Fitting an antibody to a NUMOD4 motif-containing HNH endonuclease

A surface that mixes acidic, basic and nonpolar side chains with exposed backbone poses a chemical problem: a binder must cover it while compensating the polar groups it takes out of water. The site examined here, on a NUMOD4 motif-containing HNH endonuclease from the Bacillus cereus group, was of this kind, spread over strands, loops and part of a helix. Every structure and effect described came from computational prediction rather than measurement.

The target sequence was: MKEQWREIAGFEGYYVSDLGNVKGRRGTILKQQLNDATGYYHVNIRKDGKPRTNTIHRLVAEAFLPEIEGKPQVNHKDGDKTNNNIENLEWVSASENRKHAYANGLIRNIEERSIKAGIGARNNLGKKVILTHKDGRVLTFDSIRQAADEMNLDRRTLMRVAQKKKNYNSIKGYKVELV

The starting antibody Fv was: VH: DVQLQESGPSLVKPSQTLSLTCSVTGDSVSSGMWSWIRKFPGNRLEYMGYVFGDGDENYNPSLKSRISITRDTSKNQYYLDLNSVTTEDTATYYCANHTPYYWGQGTLVTVSA VL: DIVLTQSPATLSVTPGNSVSLSCRASQSVNKYLHWYQQKSHESPRLLIKYATTLESGIPSRFSGSGSGTDFTLSINSVETEDFGMYFCQQSYSNNYTFGGGTKLEIK

Predicted complex (target, then binder):
Amino acid sequence: MKEQWREIAGFEGYYVSDLGNVKGRRGTILKQQLNDATGYYHVNIRKDGKPRTNTIHRLVAEAFLPEIEGKPQVNHKDGDKTNNNIENLEWVSASENRKHAYANGLIRNIEERSIKAGIGARNNLGKKVILTHKDGRVLTFDSIRQAADEMNLDRRTLMRVAQKKKNYNSIKGYKVELV
Amino acid sequence: DVQLQESGPSLVKPSQTLSLTCSVTGDSVSSGMWSWIRKFPGNRLEYMGYVFGDGDENYNPSLKSRISITRDTSKNQYYLDLNSVTTEDTATYYCANHTPYYWGQGTLVTVSA
Amino acid sequence: DIVLTQSPATLSVTPGNSVSLSCRASQSVNKYLHWYQQKSHESPRLLIKYATTLESGIPSRFSGSGSGTDFTLSINSVETEDFGMYFCQQSYSNNYTFGGGTKLEIK
């Protein structure tokens, strides 16, 4: 599929693509900068001669995703804030965004607390499936079925990644181990 | 301000290649999006395609096998080549920039034996 | 292709009255809908970009509204220089398309 480009409304001569690239007035792909505090990529583009900071995920969503009333925020479906492909972005409400972040953080916190407490506690946290994200996040589930259900992942694909089948190296940024 | 001017033949025979030039002043072809658009008899407008200043291009799927849009940044010009023309390609051809904000004057090209 | 359907095909109006021209898209184009005017023997001229933004130098009697699939160009108190063809155009997909046009003529 050929990369699609749209002019950024309000920024004449700047274009954003459905893969998260930005073309500037000089005709080249702009270098994106990471905001260390938020984890979001952004570019500085000019409007009326003044630079404006714009996050990539919002530029992509505003250009390519149909707007939804009551959903003003943009979420990264895989939790990888550097993945600004249109397929990874969705409009969400603040409530939905908090629930998504909480579920990911709660799962991590439970697993981290159980590891630390494991010196003095027992086995209810036995590990069957470990998902390790390329950003360092670690999630643990009792089964492939549970992991697929909780993460909204395809169960068959998840098992093939776990089994290290040819061309199944990761799933949505996660490596998969069976314990 | 940006000005665009089409140049090229006004008459082309069927099966030949239609070649047009757009000369740009007031802006650099090396940046932005540069387009060709045609208007058929009967006022129907058709977007033909574009080239970005970095050479990236996209074409109307109905023309994809016959069309080429290129640019020469040293001359500040960009070009349309349309192969294997028929009488159905008779139209006024415009060059234009961006989405598009500025249009050339247009040049009528008649395809006739 | 995204089909843009303009209505009416012809609109007759007495100068001083107001009119609205319709453009309907076959699927959502968000706000990526633009309006052009073309008078006899002239090139198209951009009037409204991104559905609602008046282009610099265009009289304030022109305005645009809508988003998604239904768009309107409004001319408040039509003047004699406003007669001519009006086209909508979408830039939502890489294959840009135009509407069939509305001819605005004196009644």

Numbering ran sequentially along each chain. Below, antibody residues are marked heavy or light, and unmarked residues belong to the target. The starting design was the initial running best.

Round 1 combined heavy p.Asn58Tyr with light p.Tyr32Phe. Heavy Asn58 had only grazed Lys2, while light Tyr32 rested against Arg6 and Ala63. Introduced into the binder, the pair severely compromised predicted affinity and was discarded. No reliable complex emerged, and the earlier contacts did not explain the loss.

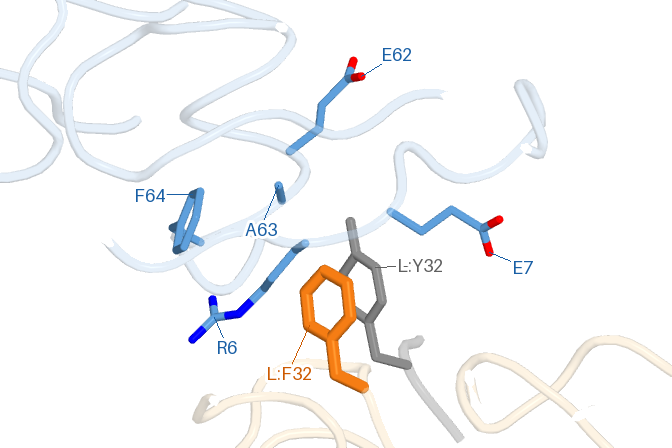
Light p.Tyr32Phe is shown near Arg6 and Ala63, with the old side chain gray, the new one orange and target residues blue. Dashes in these pictures mark polar contacts in a single prediction; the discussion ignores those that don't recur across predictions.

Round 2 paired heavy p.Phe52Thr with light p.Asn30Asp. The phenylalanine had lain against Trp5, Tyr15 and Lys23, and the asparagine had hydrogen-bonded to the Leu65 backbone. Together, the mutations greatly impaired predicted binding and were set aside. The binder could not be placed with confidence. Losing the ring may have cost packing, and aspartate lacks the hydrogen-bond donor of an amide.

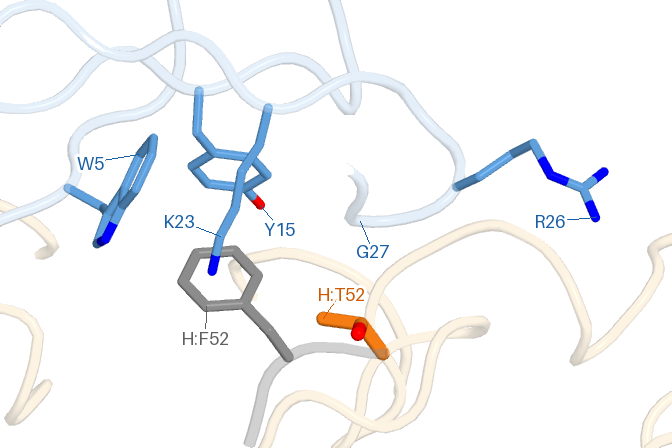
Heavy p.Phe52Thr is shown with target Trp5, Tyr15 and Lys23.

Round 3 introduced heavy p.Met33Phe and heavy p.Asp56Asn. The methionine had touched Tyr15, and the aspartate had formed salt bridges with Lys2 and Lys23. The variant was predicted to bind better and became the running best. Heavy Phe33 still met Tyr15, whereas heavy Asn56 made no lasting contact. Arg25 gained a salt bridge to heavy Asp27 and a backbone hydrogen bond to heavy Gly32, and its side chain took over the bond to heavy Ser31. This may have outweighed the loss of the lysine bridges and of contacts from heavy Phe52 to Trp5 and heavy His98 to Tyr15, though neither mutation could be credited alone.

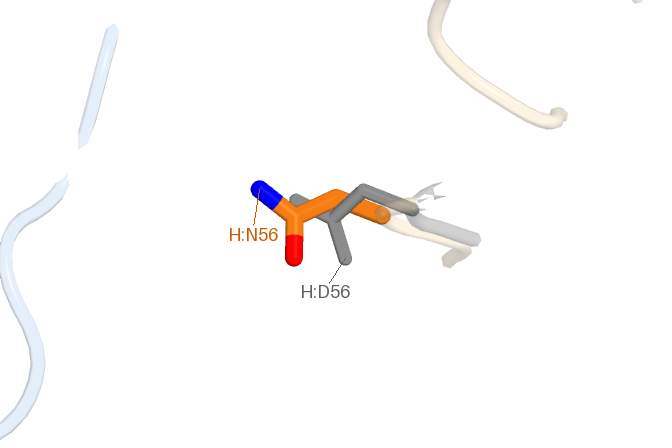
Heavy p.Asp56Asn is shown with the old binder laid onto the new pose.

Round 4 tested light p.Tyr50Arg and light p.Asn94Lys. The tyrosine had hydrogen-bonded to Glu7 and covered Ala9, while the asparagine bonded to Gln4. In the model, the pair appeared to leave the binder far worse at binding, and it was rejected. No dependable pose remained, perhaps because the long cationic chains fitted these polar contacts poorly.

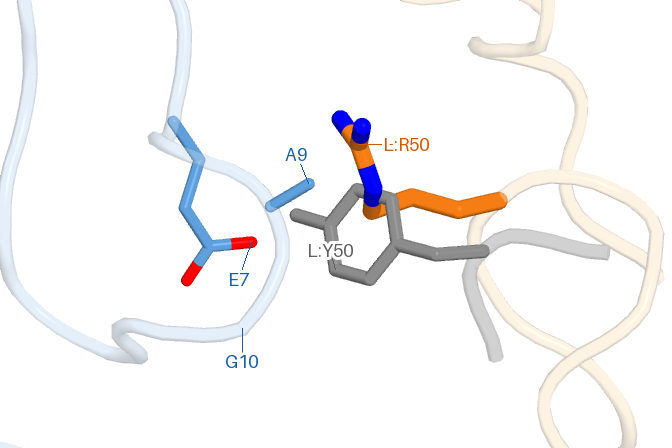
Light p.Tyr50Arg is shown with target Glu7, Ala9 and Gly10.

Round 5 combined heavy p.Tyr101Arg with light p.Asn94Val. Heavy Tyr101 had hydrogen-bonded to Glu7 and leaned on Glu12, and light Asn94 had bonded to Gln4. These mutations compromised computed affinity and were not retained. The arginine formed a salt bridge with Glu12, which heavy His98 also engaged, while the valine scarcely reached Gln4. The gains at Glu12 apparently did not repay the lost hydrogen bonds.

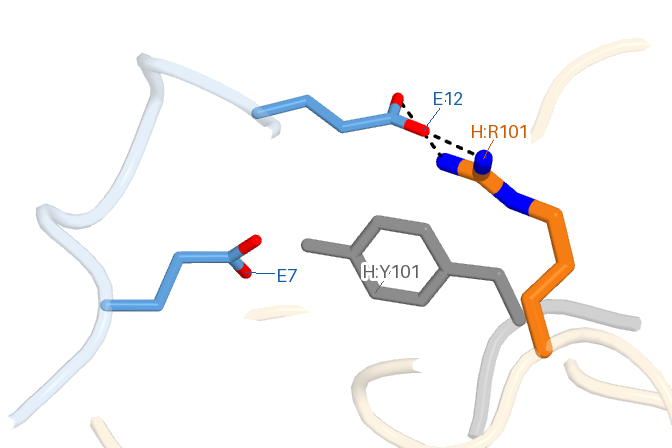
Heavy p.Tyr101Arg is shown with target Glu7 and Glu12.

Round 6 brought heavy p.Phe52Trp and light p.Ser28Val. The phenylalanine had contacted Tyr15, Lys23 and Arg25, and the serine had just brushed Pro66. When introduced, the pair improved predicted binding and was carried forward. The tryptophan lay against Tyr15 and Lys23, and the valine settled on Pro66, although light Ser67 lost a hydrogen bond to Glu67. Added nonpolar surface at either position could have accounted for the gain.

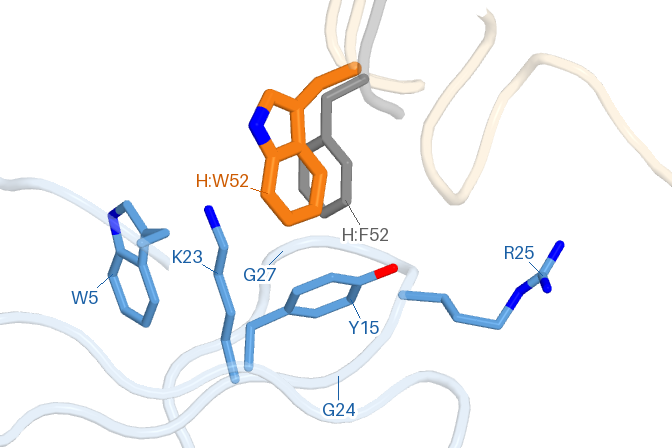
Heavy p.Phe52Trp is shown with target Trp5, Tyr15, Lys23 and Arg25.

Round 7 joined heavy p.Tyr101Asp to light p.Tyr50Arg. Both tyrosines had hydrogen-bonded to Glu7, with the heavy one also touching Glu12 and the light one Ala9. The variant was dropped, being predicted to bind far worse. The arginine bridged to Glu7 and still touched Ala9, but the aspartate held no steady contact, and light Asn30 traded backbone bonds at Glu62 and Glu67 for one at Ala63. The target's glutamates may have repelled the new carboxylate.

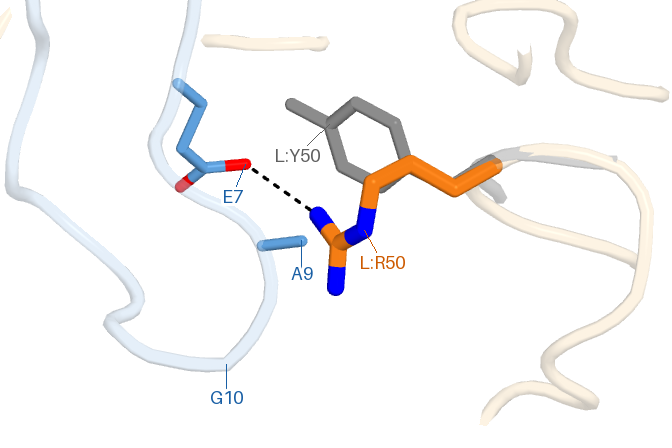
Light p.Tyr50Arg is shown near target Glu7 and Ala9, with the old binder laid onto the new pose.

Round 8 tested heavy p.Ser31Arg and light p.Asn30Leu. The serine had bonded to Arg25 and touched Arg26, while the asparagine bonded to the backbone of Glu62, Leu65 and Glu67. The modelled binder appeared much worse at binding, so the running best stood. The arginine touched Arg25 and Arg26 without a hydrogen bond, the leucine lay on Phe64, Leu65 and Pro66, and light Val28 lost Pro66. Crowded positive charge and unsatisfied backbone groups were both plausible causes.

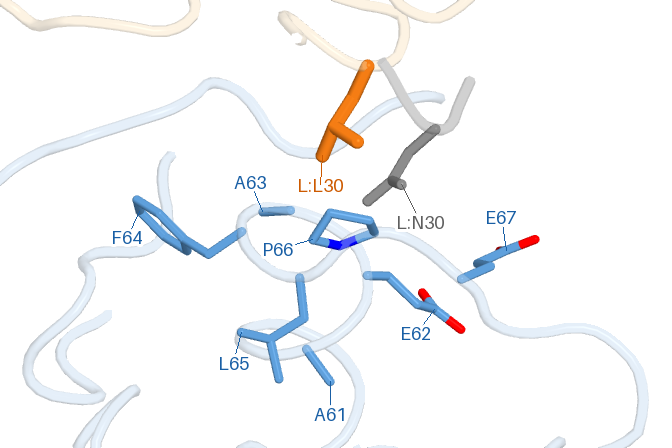
Light p.Asn30Leu is shown with target residues Ala61 through Glu67.

Round 9 made the single mutation light p.Tyr92Glu. The tyrosine had packed against Arg6 and Phe64, bonding to Arg6 through its own backbone and to the Phe64 backbone through its hydroxyl. Predicted affinity was severely compromised, and the mutation was discarded. No trustworthy arrangement was found, suggesting that a carboxylate could not stand in for the ring.

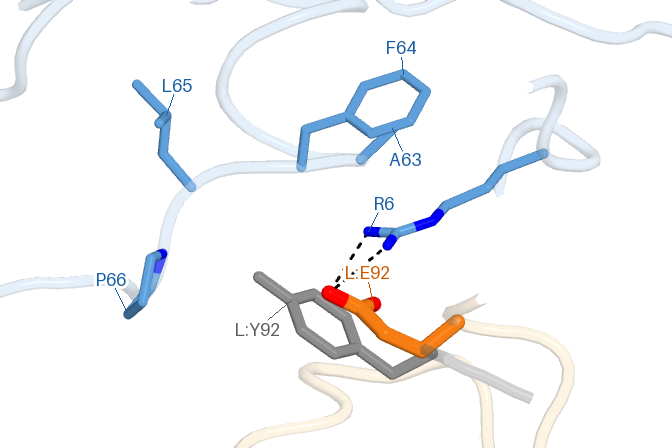
Light p.Tyr92Glu is shown with target Arg6, Phe64 and Pro66.

Round 10 combined heavy p.Asp27Lys with heavy p.Trp52Met. The aspartate had paired with Arg25, and the tryptophan had covered Tyr15 and Lys23. The mutations had essentially no effect on predicted binding and were not adopted. The lysine found no stable partner, and heavy Ser31 and heavy Gly32 lost contacts with Arg25, but the methionine and heavy Phe33 both reached Trp5. That packing may have offset the losses.

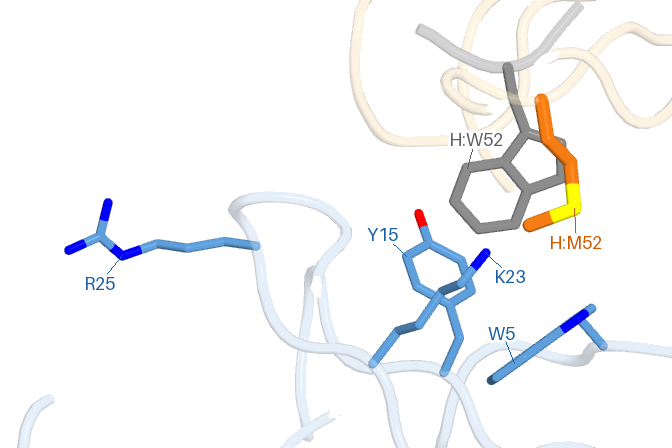
Heavy p.Trp52Met is shown with target Trp5, Tyr15 and Lys23.

Round 11 paired heavy p.Ser31Asp with light p.Asn30His, replacing the serine beside Arg25 and Arg26 and the amide bonded to the Glu62, Leu65 and Glu67 backbone. The variant was expected to bind far worse and was dropped. Without a credible complex, this round could not separate the two effects.

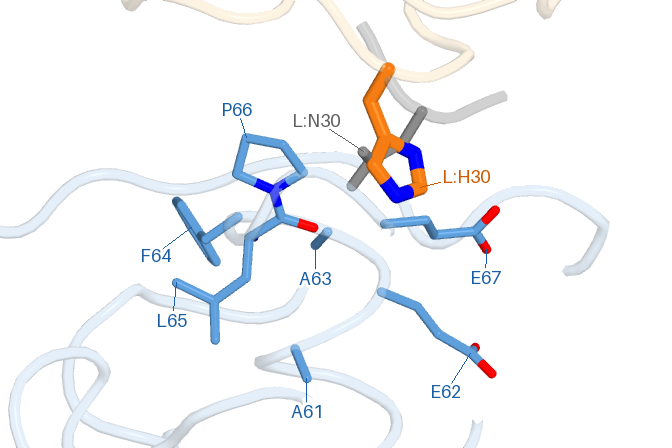
Light p.Asn30His is shown with target Glu62, Leu65 and Glu67.

Round 12 tested light p.Asn30His alone, at the same backbone contacts. In the model, it left the binder far worse at binding and was rejected. Again no pose was reliable, so histidine by itself was enough for such a loss. Its ring probably could not reproduce the bonding geometry of the smaller amide.

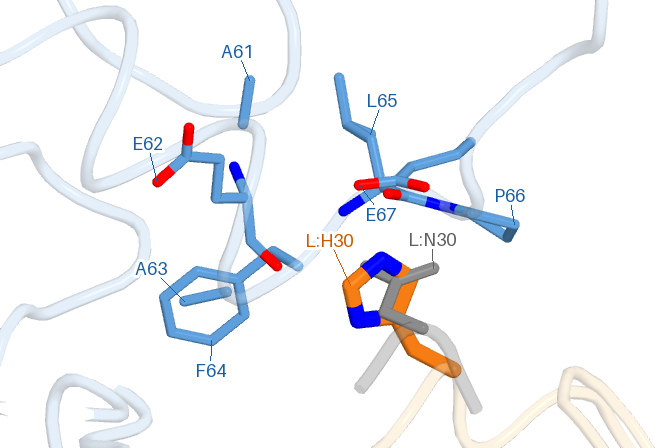
Light p.Asn30His is shown with target residues Ala61 through Glu67.

Round 13 introduced light p.Tyr32Phe and light p.Tyr50Asn. In the running best, light Tyr32 bonded to the Glu7 backbone and touched Ala63, while light Tyr50 bonded to the Glu7 side chain and touched Ala9. The pair gave a sharply reduced computed affinity and was set aside. The binding mode became uncertain, possibly because both hydroxyls directed at Glu7 were gone.

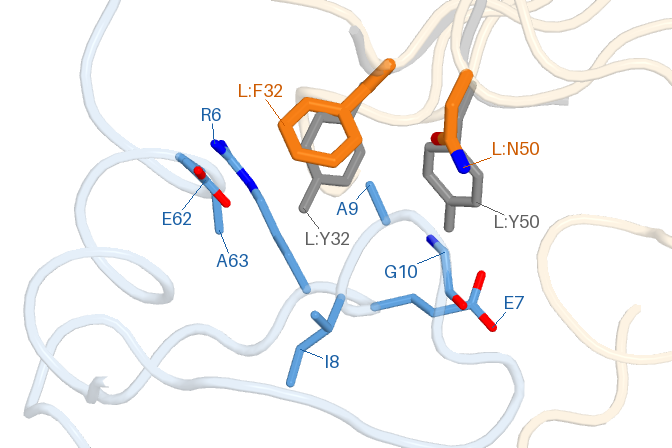
Light p.Tyr32Phe and light p.Tyr50Asn are shown with target Glu7, Ala9 and Ala63.

Round 14 combined heavy p.Tyr101Asn with light p.Tyr32His, whose tyrosines had bonded to the side chain and backbone of Glu7, respectively. These mutations greatly impaired predicted binding and were not kept. The asparagine only skimmed Glu12, and the histidine retained just the Ala63 contact. The shorter side chains probably could not reach Glu7, and a new bond to it from heavy Thr99 did not compensate.

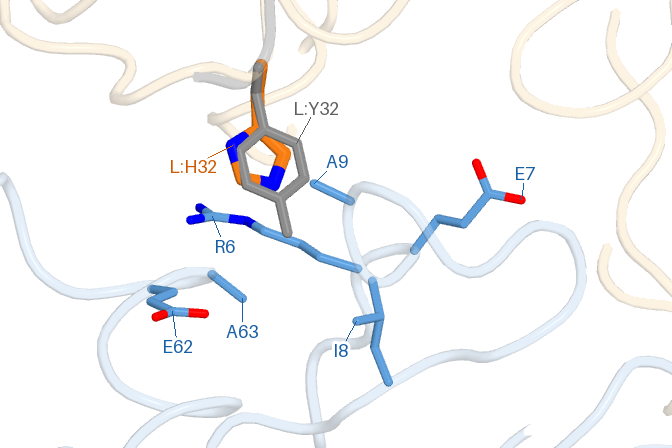
Light p.Tyr32His is shown with target Arg6, Glu7 and Ala63.

Round 15 made light p.Tyr92Phe, removing the hydroxyl that had bonded to the Phe64 backbone from a ring resting on Arg6 and Phe64. The variant was predicted to bind better and became the running best. The phenylalanine kept its backbone bond to Arg6 and lay across Ala63, Phe64, Leu65 and Pro66. Freed of its polar tether, the ring seemed to suit this nonpolar patch better.

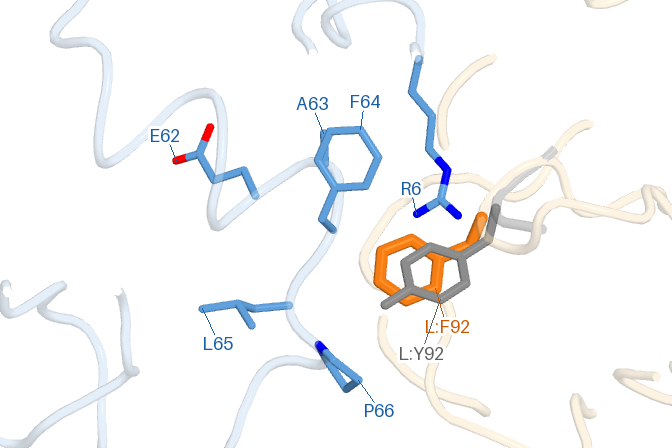
Light p.Tyr92Phe is shown with target Arg6 and Glu62 through Pro66.

Round 16 paired heavy p.Ser31Glu with light p.Phe92Gln. The serine had rested against Arg25 and Arg26, and the phenylalanine against Ala63 through Pro66. The modelled binder appeared worse at binding, and the running best was unchanged. The glutamate formed salt bridges with both arginines, and the glutamine bonded to the Ala63 and Phe64 backbone. These polar gains may have been worth less than the lost aromatic packing.

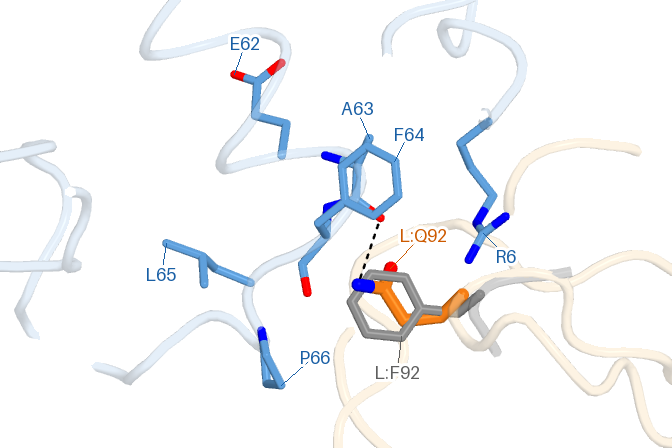
Light p.Phe92Gln is shown with target Arg6, Ala63 and Phe64.

The best design overall came from round 15 and was predicted to bind far better than the start, with a confidently modelled interface. It carried p.Met33Phe, p.Phe52Trp and p.Asp56Asn in the heavy chain, and p.Ser28Val and p.Tyr92Phe in the light chain.

Its sequence was: VH: DVQLQESGPSLVKPSQTLSLTCSVTGDSVSSGFWSWIRKFPGNRLEYMGYVWGDGNENYNPSLKSRISITRDTSKNQYYLDLNSVTTEDTATYYCANHTPYYWGQGTLVTVSA VL: DIVLTQSPATLSVTPGNSVSLSCRASQVVNKYLHWYQQKSHESPRLLIKYATTLESGIPSRFSGSGSGTDFTLSINSVETEDFGMYFCQQSFSNNYTFGGGTKLEIK

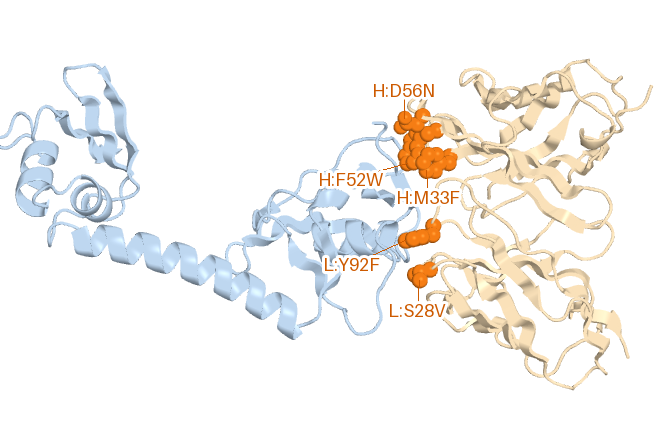
The final complex is shown with the target pale blue, the binder pale orange and side chains differing from the start as orange spheres.

Taken together, the predictions favored neutral hydrogen-bonding groups flanked by nonpolar packing. Glu7 was best served by tyrosines at heavy 101, light 32 and light 50, although each was changed only in paired mutations. The backbone of Glu62, Leu65 and Glu67 favored the small amide of light Asn30, and the patch from Ala63 to Pro66 favored a plain aromatic ring at light 92, both supported by single mutations. Less directly, the predictions supported light Val28 on Pro66, light Asn94 near Gln4, large hydrophobic residues at heavy 33 and 52 over Trp5 and Tyr15, and a small serine at heavy 31 beside Arg25 and Arg26. They argued against shortening the tyrosines, replacing light Asn30 or exchanging interface rings for charges, since variants making such exchanges were predicted to bind worse even when a new salt bridge formed.